A binder for this site on the PDZ domain-containing protein of Streptomyces sp. MZ04 had to accommodate two kinds of chemistry at once. Flexible, positively charged arginine and lysine side chains, which are costly to remove from water, lay beside nonpolar groups on the target's strands.

Target sequence: MARPALGVEAVDAPGGPGALLVGVHSPGPGHTAGLVRGDVLLAFGKTRIGSAKGLAAAVAAAEPGRSVTLTVRHESGDRQFLSATPGFVT

Starting nanobody (VHH): QVQLVESGGGLVQSGDSLRLSCTASGRISFLDYVGWYRQAPGKRRELVADIDDGGGTVYADSVKGRFTISRDNTKDTVYLQMNSLKPEDTAVYYCNALSIEGPGQYWGKGTQVTVSS

Here is the predicted structure of the unmutated complex.
């Protein structure tokens, strides 16, 4: 049974909404999409991400192999849209 | 399309205050994030302050306690109150807005802030 995965480790973003990435597995869908450690994930598709738990839930609800737009704020403060395709885990 | 217009920049002395405004014009849309960025000559643009549609805020460490971002949805305007200004705050200040739904990211043309010692 395959489960969707983004290949990231996250905690709640300090001082604001979002999921702070503390790890990005390489290889993996997050790494391929351009996610790096220190990014704050603000949205997964059209779902606003307020916490690490919220990110995990949004990823779990995704269809593996289907592209999704990520909204991130980089450590520099710049915001970007990225495209990720969540993978499978067993 | 969202157009962003900044105002309130100028030349001031160290220790003074200024208030910047960023007004959305053209298409009216719900913006998820609106923030202020600044760029000094020869430096990279950096985030100063950001506010989301729920009132959550983020500040650069260099401005915490001195700058306050706020949002007035009735005027489609975001403000940056800048107190205790320092020469290091001298930069062009840009408004930036982001819509998750659109999706889209929009920039203003910037307003100059110059702080003399």
């Amino acid at each position: 049974m395959a489960r969707p995965a983004l290949g990231v480790e996250a905690v709640d973003a300090p001082g604001g909404p979002g999921a702070l990435l503390v790890g990005v597995h390489s290889p993996g869908p997050g790494h391929t999409a351009g996610l790096v450690r220190g990014d704050v994930l603000l949205a997964f598709g059209k779902t606003r991400i307020g916490s690490a738990k919220g990110l995990a839930a949004a990823v779990a609800a995704a269809e593996p192999g289907r592209s999704v737009t990520l909204t991130v704020r980089h450590e520099s403060g710049d915001r970007q849209f990225l495209s990720a395709t969540p993978g499978f885990v067993t | 399309q969202v157009q962003l217009v900044e105002s309130g920049g100028g030349l001031v002395q160290s220790g003074d205050s200024l208030r910047l405004s960023c007004t959305a014009s053209g298409r009216i849309s719900f913006l998820d994030y609106v923030g202020w960025y600044r760029q000094a000559p020869g430096k990279r643009r950096e985030l100063v302050a950001d506010i989301d549609d729920g009132g959550g805020t983020v500040y650069a460490d260099s401005v915490k306690g001195r700058f306050t971002i706020s949002r007035d949805n009735t005027k489609d305007t975001v403000y940056l109150q800048m107190n205790s200004l320092k020469p290091e705050d001298t930069a062009v200040y840009y408004c930036n807005a982001l819509s998750i739904e659109g999706p889209g990211q929009y920039w203003g043309k910037g307003t100059q802030v110059t702080v003399s010692s």

All structures and binding changes described here were computational predictions, not experimental observations. Residues are numbered sequentially along each chain, without an antibody scheme.

In the starting model, binder Asp32 and Asp53 formed salt bridges with target Arg48, binder Asp50 with target Arg73 and Arg79, and binder Glu101 with target Lys46. The binder's Tyr33, Leu98, Ile100 and Pro103 supplied packing from its complementarity-determining regions (CDRs), while its framework Tyr37 and Leu47 rested on target Gly77. Each trial was compared with its parent, the best design up to that point.

## Trial 1: The start of CDR3

The prediction for Ala97Thr+Leu98Gly+Ile100Phe was a large loss in affinity. In the parent, binder Leu98 lay against target Thr71, Arg79 and Phe81, and binder Ile100 against target Ala43 and Lys46. The variant could not be placed reliably. Glycine may have left a cavity and phenylalanine caused crowding, but the three mutations were not separated.

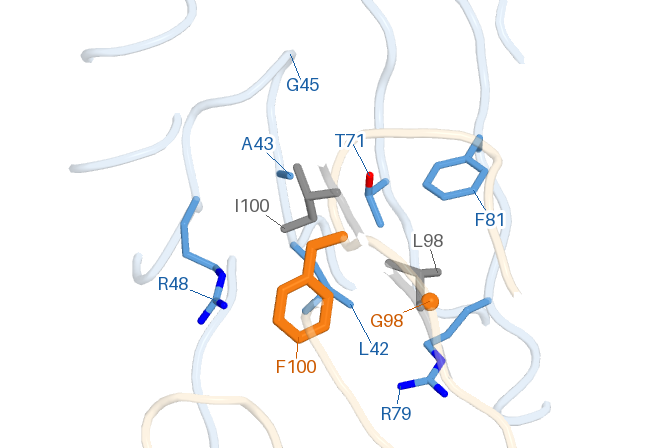
Ile100Phe and Leu98Gly on the parent's pose, with old side chains gray, new ones orange and target residues, including Ala43, Thr71 and Phe81, blue. These views use one predicted model apiece and draw its polar contacts as dashes; the text goes by what most predictions agree on, which may be fewer bonds.

## Trial 2: Position 96

The Asn96Tyr variant was expected to bind far more weakly than the parent. Binder Asn96 had hydrogen-bonded to target Arg79, and no credible complex emerged without it. A bulky phenol probably could not reproduce the geometry of the compact amide.

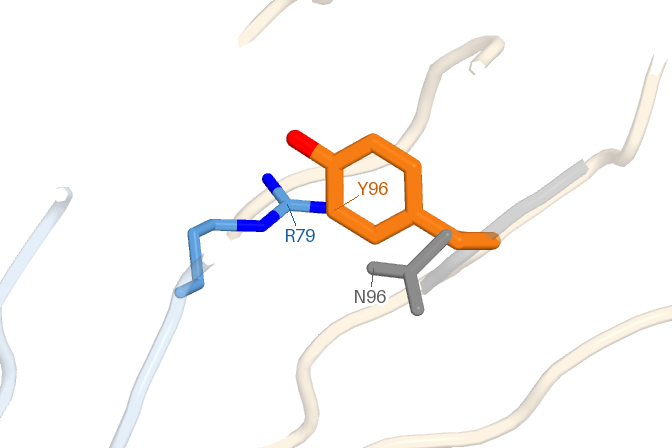
Asn96Tyr on the parent's pose, beside target Arg79.

## Trial 3: Acidic residues in two loops

The Asp53Ser+Gly54Asp+Pro103Glu variant was predicted to gain affinity and became the parent. Binder Ser53 hydrogen-bonded to target Arg48, while the salt bridge passed to neighbouring Asp54. Binder Glu103 preserved proline's contact with target Phe81 and added packing and a hydrogen bond at target Thr69. Either region could have supplied the gain.

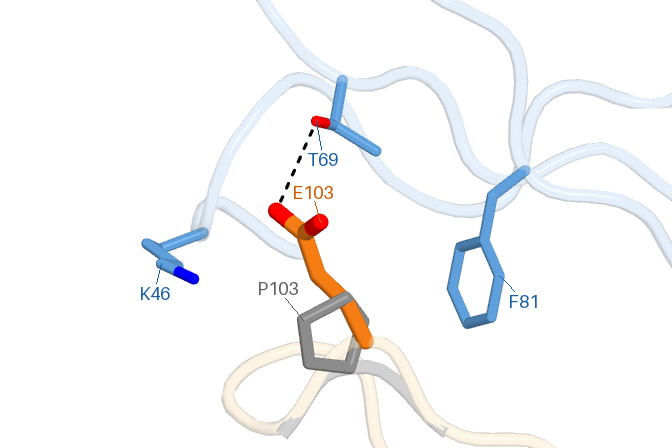
Pro103Glu with target Lys46, Thr69 and Phe81.

## Trial 4: Positions 52 and 105

For Asp52Glu+Gln105Glu, the computed result was a steep fall in affinity. Binder Glu52 reached target Pro17, but binder Glu105 lost glutamine's packing and its hydrogen bond to the backbone of target Arg79. A carboxylate cannot donate a hydrogen bond as an amide can, which may account for part of the loss.

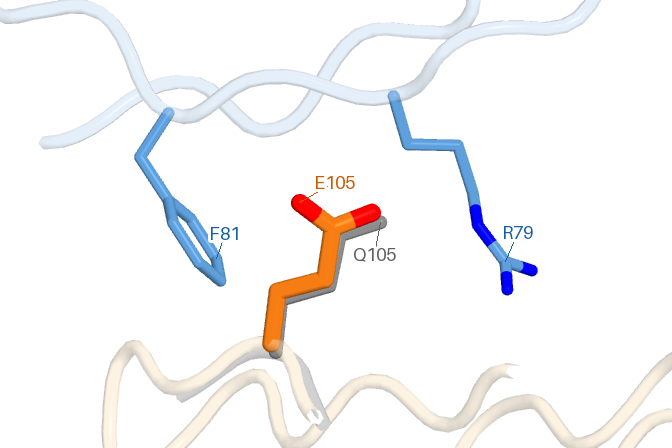
Gln105Glu with target Arg79 and Phe81.

## Trial 5: Around target Arg48

The Asp32Tyr+Asp52Gly+Asp54Glu variant was expected to show much weaker binding than the parent. Binder Asp32 and Asp54 had both paired with target Arg48, which binder Asp52 only grazed. Removing one partner and lengthening the other plausibly disrupted this arrangement, although no dependable structure was obtained.

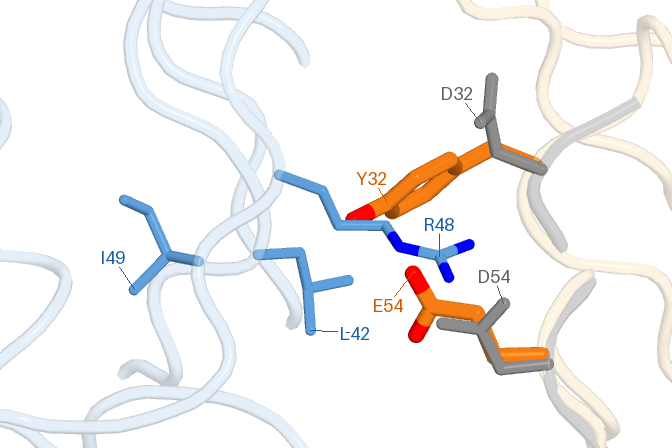
Asp32Tyr and Asp54Glu on the parent's pose, near target Leu42, Arg48 and Ile49.

## Trial 6: Positions 33, 99 and 100

The Tyr33Asn+Ser99Lys+Ile100Val variant was predicted to lose much of its affinity, and its placement was uncertain. Binder Tyr33 had covered target Leu42 and Arg48, and binder Ile100 target Ala43, Lys46 and Arg48. Smaller side chains presumably covered less, while lysine brought positive charge toward an already basic surface.

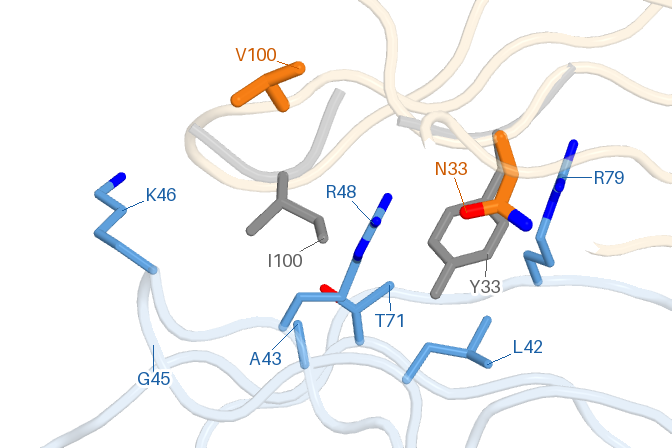
Ile100Val and Tyr33Asn on the parent's pose, near target Leu42, Ala43, Lys46 and Arg48.

## Trial 7: One mutation in each CDR

The prediction for Ile28Leu+Asp54Gly+Gly104Ala was no real change in affinity, and the parent was retained. Binder residues 28 and 104 made little or no contact in either form. Target Arg48 lost its salt bridge with binder Asp54 and its packing with binder Ile100, suggesting that both were dispensable while its other partners remained.

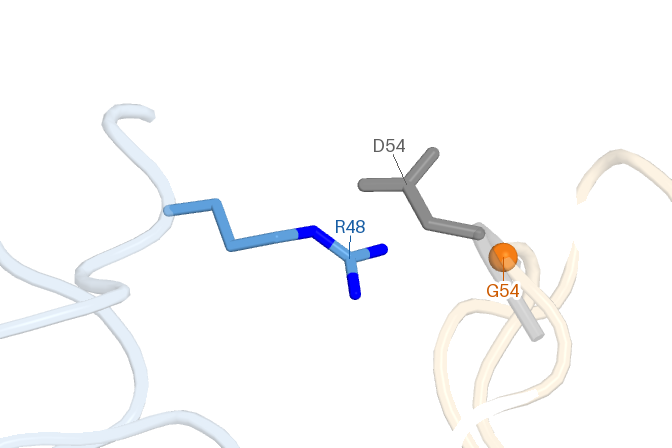
Asp54Gly beside target Arg48.

## Trial 8: Positions 57 and 103

The Thr57Tyr+Glu103Asp variant was expected to bind more weakly than the parent. Binder residue 57 still only skimmed the target loop around Gly16. The shorter binder Asp103 left target Thr69 and Phe81 for a salt bridge with target Lys46, apparently a poor exchange, although the tyrosine may also have contributed.

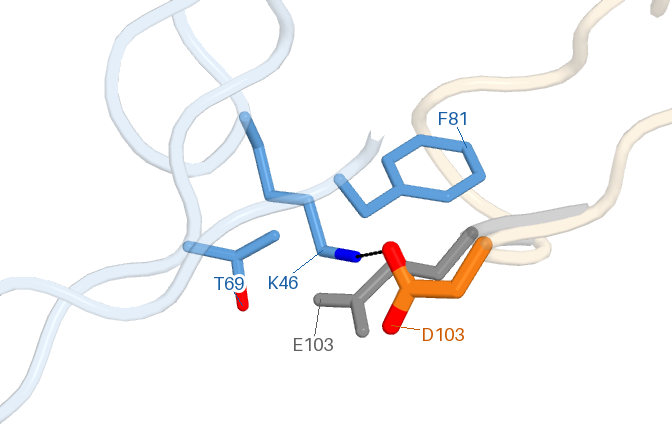
Glu103Asp with target Lys46, Thr69 and Phe81.

## Trial 9: Valine at position 33

The Tyr33Val variant was predicted to lose affinity. Valine contacted target Arg79 instead of Leu42 and Arg48, and binder Asp52 gained a salt bridge with target Arg48. The short, branched side chain seemingly could not reach the leucine, and the new ion pair did not compensate.

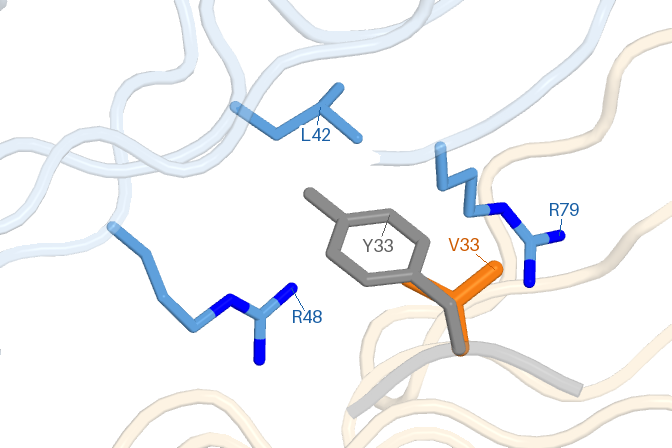
Tyr33Val with target Leu42, Arg48 and Arg79.

## Trial 10: Positions 33 and 52

For Tyr33Met+Asp52Asn, the computed result was a gain in affinity, and both mutations were carried forward. Methionine, longer than valine, kept contact with target Leu42, although binder residues 33 and 100 no longer lay against target Arg48. Binder Asn52, like the aspartate, only brushed target Pro17 and Arg48. These contacts did not explain the gain.

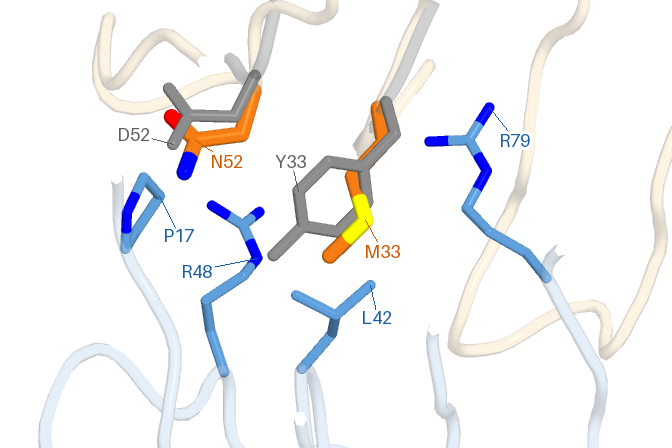
Tyr33Met and Asp52Asn with target Pro17, Leu42, Arg48 and Arg79.

## Trial 11: Positions 54, 98 and 100

The Asp54Glu+Leu98Glu+Ile100Thr variant was expected to show far weaker binding than the parent, and it yielded no trustworthy complex. Binder Leu98 and Ile100 had covered nonpolar groups including target Phe81 and Ala43. Burying polar replacements there probably cost more than any attraction to the nearby basic residues repaid.

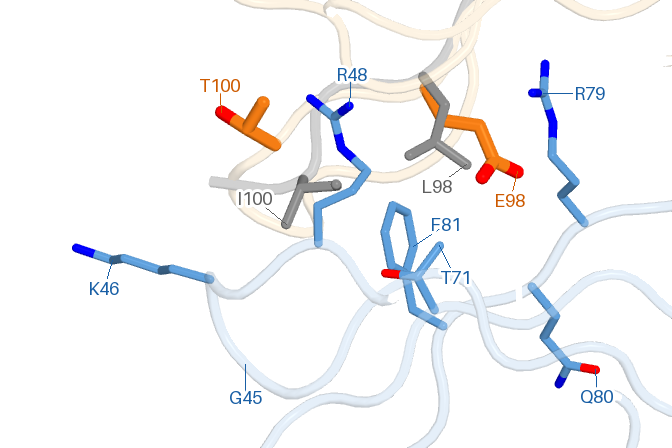
Leu98Glu and Ile100Thr on the parent's pose, near target Lys46, Thr71, Arg79 and Phe81.

## Trial 12: Positions 50, 98 and 104

The Asp50Thr+Leu98Ile+Gly104Leu variant was predicted to lose affinity sharply. Threonine could not retain binder Asp50's salt bridge with target Arg79, isoleucine altered the shape presented to target Thr71 and Phe81, and leucine added bulk nearby. Without a reliable bound structure, each remained a possible cause.

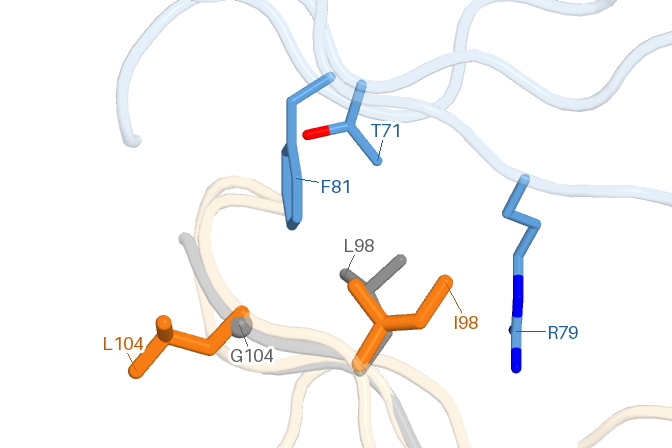
Leu98Ile and Gly104Leu on the parent's pose, near target Thr71, Arg79 and Phe81.

## Trial 13: Positions 56, 99 and 103

The prediction for Gly56Asn+Ser99Thr+Glu103Asp was a large drop in affinity. Binder residues 56 and 99 remained peripheral, while its Asp103 again failed to reach target Thr69. Binder Asp32 also lost its salt bridge with target Arg48, and binder Glu101 its packing against target Lys46, suggesting a wider shift of the interface.

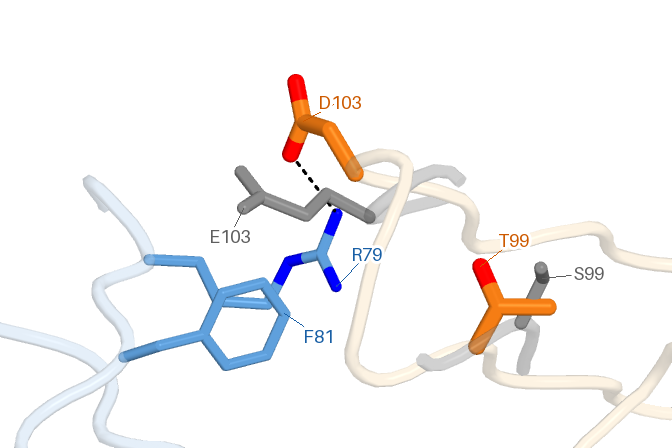
Glu103Asp and Ser99Thr near target Arg79 and Phe81, with the parent superimposed on the variant's pose.

## Trial 14: Phenylalanine at position 33

The Met33Phe variant was expected to bind more strongly than the parent, which it replaced. The ring kept contact with target Leu42 and restored packing against target Arg48. An aromatic face can suit both an aliphatic group and an arginine, a likely reason for the effect of this single mutation.

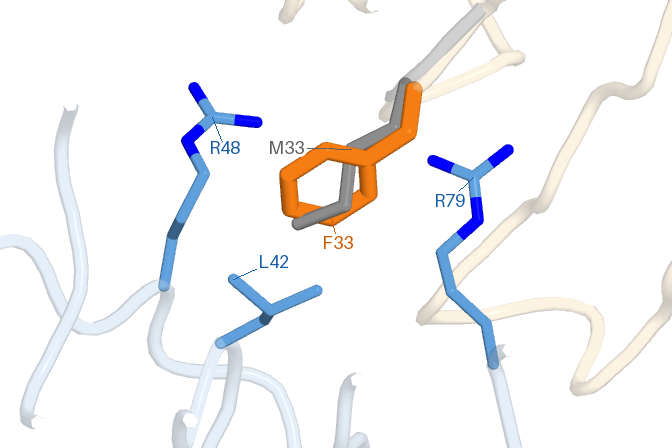
Met33Phe with target Leu42, Arg48 and Arg79.

## Trial 15: Histidine at position 103

The Glu103His variant was predicted to keep roughly the parent's affinity and was not adopted. Histidine rested against target Thr69 but lacked glutamate's hydrogen bond and its contact with target Phe81. Taken with the aspartate variants, this suggested that reaching the threonine mattered more than negative charge.

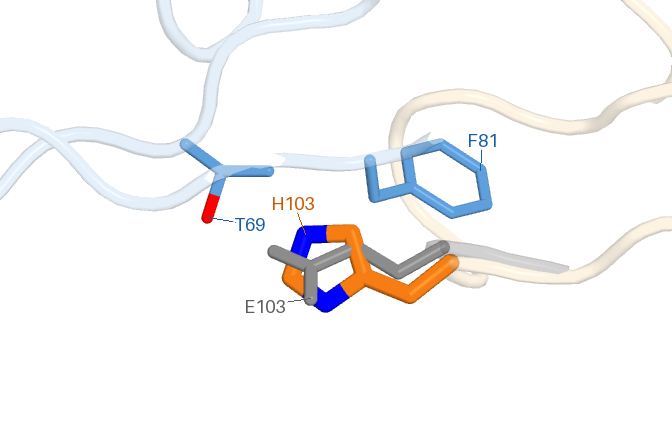
Glu103His with target Thr69 and Phe81.

## Trial 16: Position 30

For Phe30Ser, the computed affinity was essentially unchanged, and the parent stood. Neither side chain made lasting contact with the target, which probably explained the tolerance of so large a chemical change.

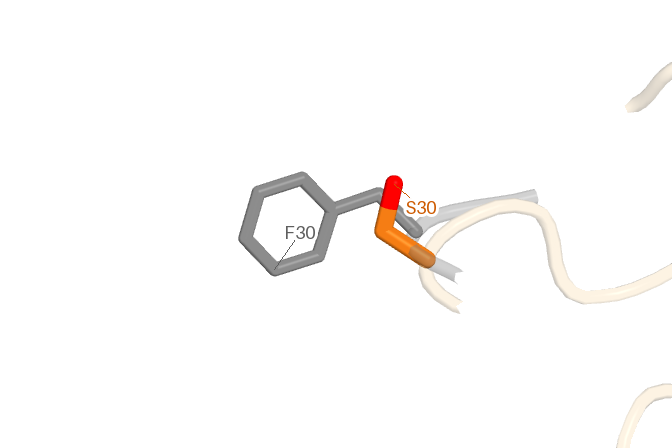
Phe30Ser, with no target residue near enough to be drawn.

## Trial 17: Three glycines

The Gly35Asn+Gly56Pro+Gly104Ala variant was expected to bind far more weakly than the parent. The contacts did not explain this, since binder Asn35 settled against target Arg79, binder Pro56 met target Gly16 and Pro17, and binder Asp50 regained a salt bridge with target Arg73. Gly104Ala had been tolerated in trial 7, so crowding or backbone strain at binder position 35 or 56 was one possibility.

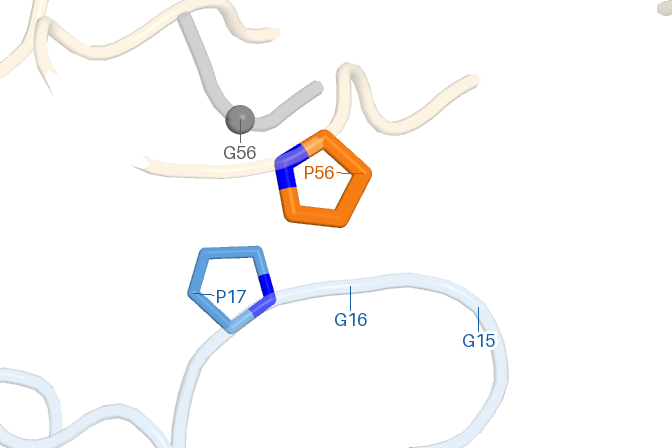
Gly56Pro with target Gly15, Gly16 and Pro17.

## The resulting design

The best design came from trial 14 and was predicted to bind far better than the starting nanobody. It carried Tyr33Phe+Asp52Asn+Asp53Ser+Gly54Asp+Pro103Glu.

Final sequence: QVQLVESGGGLVQSGDSLRLSCTASGRISFLDFVGWYRQAPGKRRELVADINSDGGTVYADSVKGRFTISRDNTKDTVYLQMNSLKPEDTAVYYCNALSIEGEGQYWGKGTQVTVSS

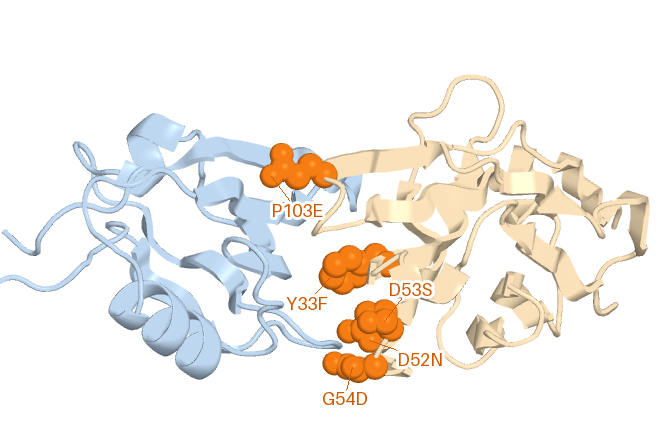
The final complex, with the target pale blue, the binder pale orange and the side chains that differ from the start as orange spheres.

The predictions favoured nonpolar packing surrounded by well-placed polar partners. At binder position 33, they preferred a large hydrophobic side chain reaching target Leu42, with phenylalanine ahead of methionine. Binder Leu98, against target Thr71, Arg79 and Phe81, and Ile100, against target Ala43 and Lys46, appeared best retained, although both were changed only in combinations. Binder position 103 suited glutamate or histidine, each able to reach target Thr69.

In the favoured polar arrangement, binder Asp32 and Ser53 engaged target Arg48, with binder Asp54 apparently optional. Binder Asp50, Asn96 and Gln105 held target Arg79, binder Glu101 paired with target Lys46, and binder Tyr37 hydrogen-bonded to the backbone of target Gly77.

The predictions disfavoured binders with short side chains at 33, aspartate at 103, tyrosine at 96, polar replacements at 98 and 100, or both glycines at 35 and 56 replaced. Even on this basic surface, an additional salt bridge did not ensure better predicted binding.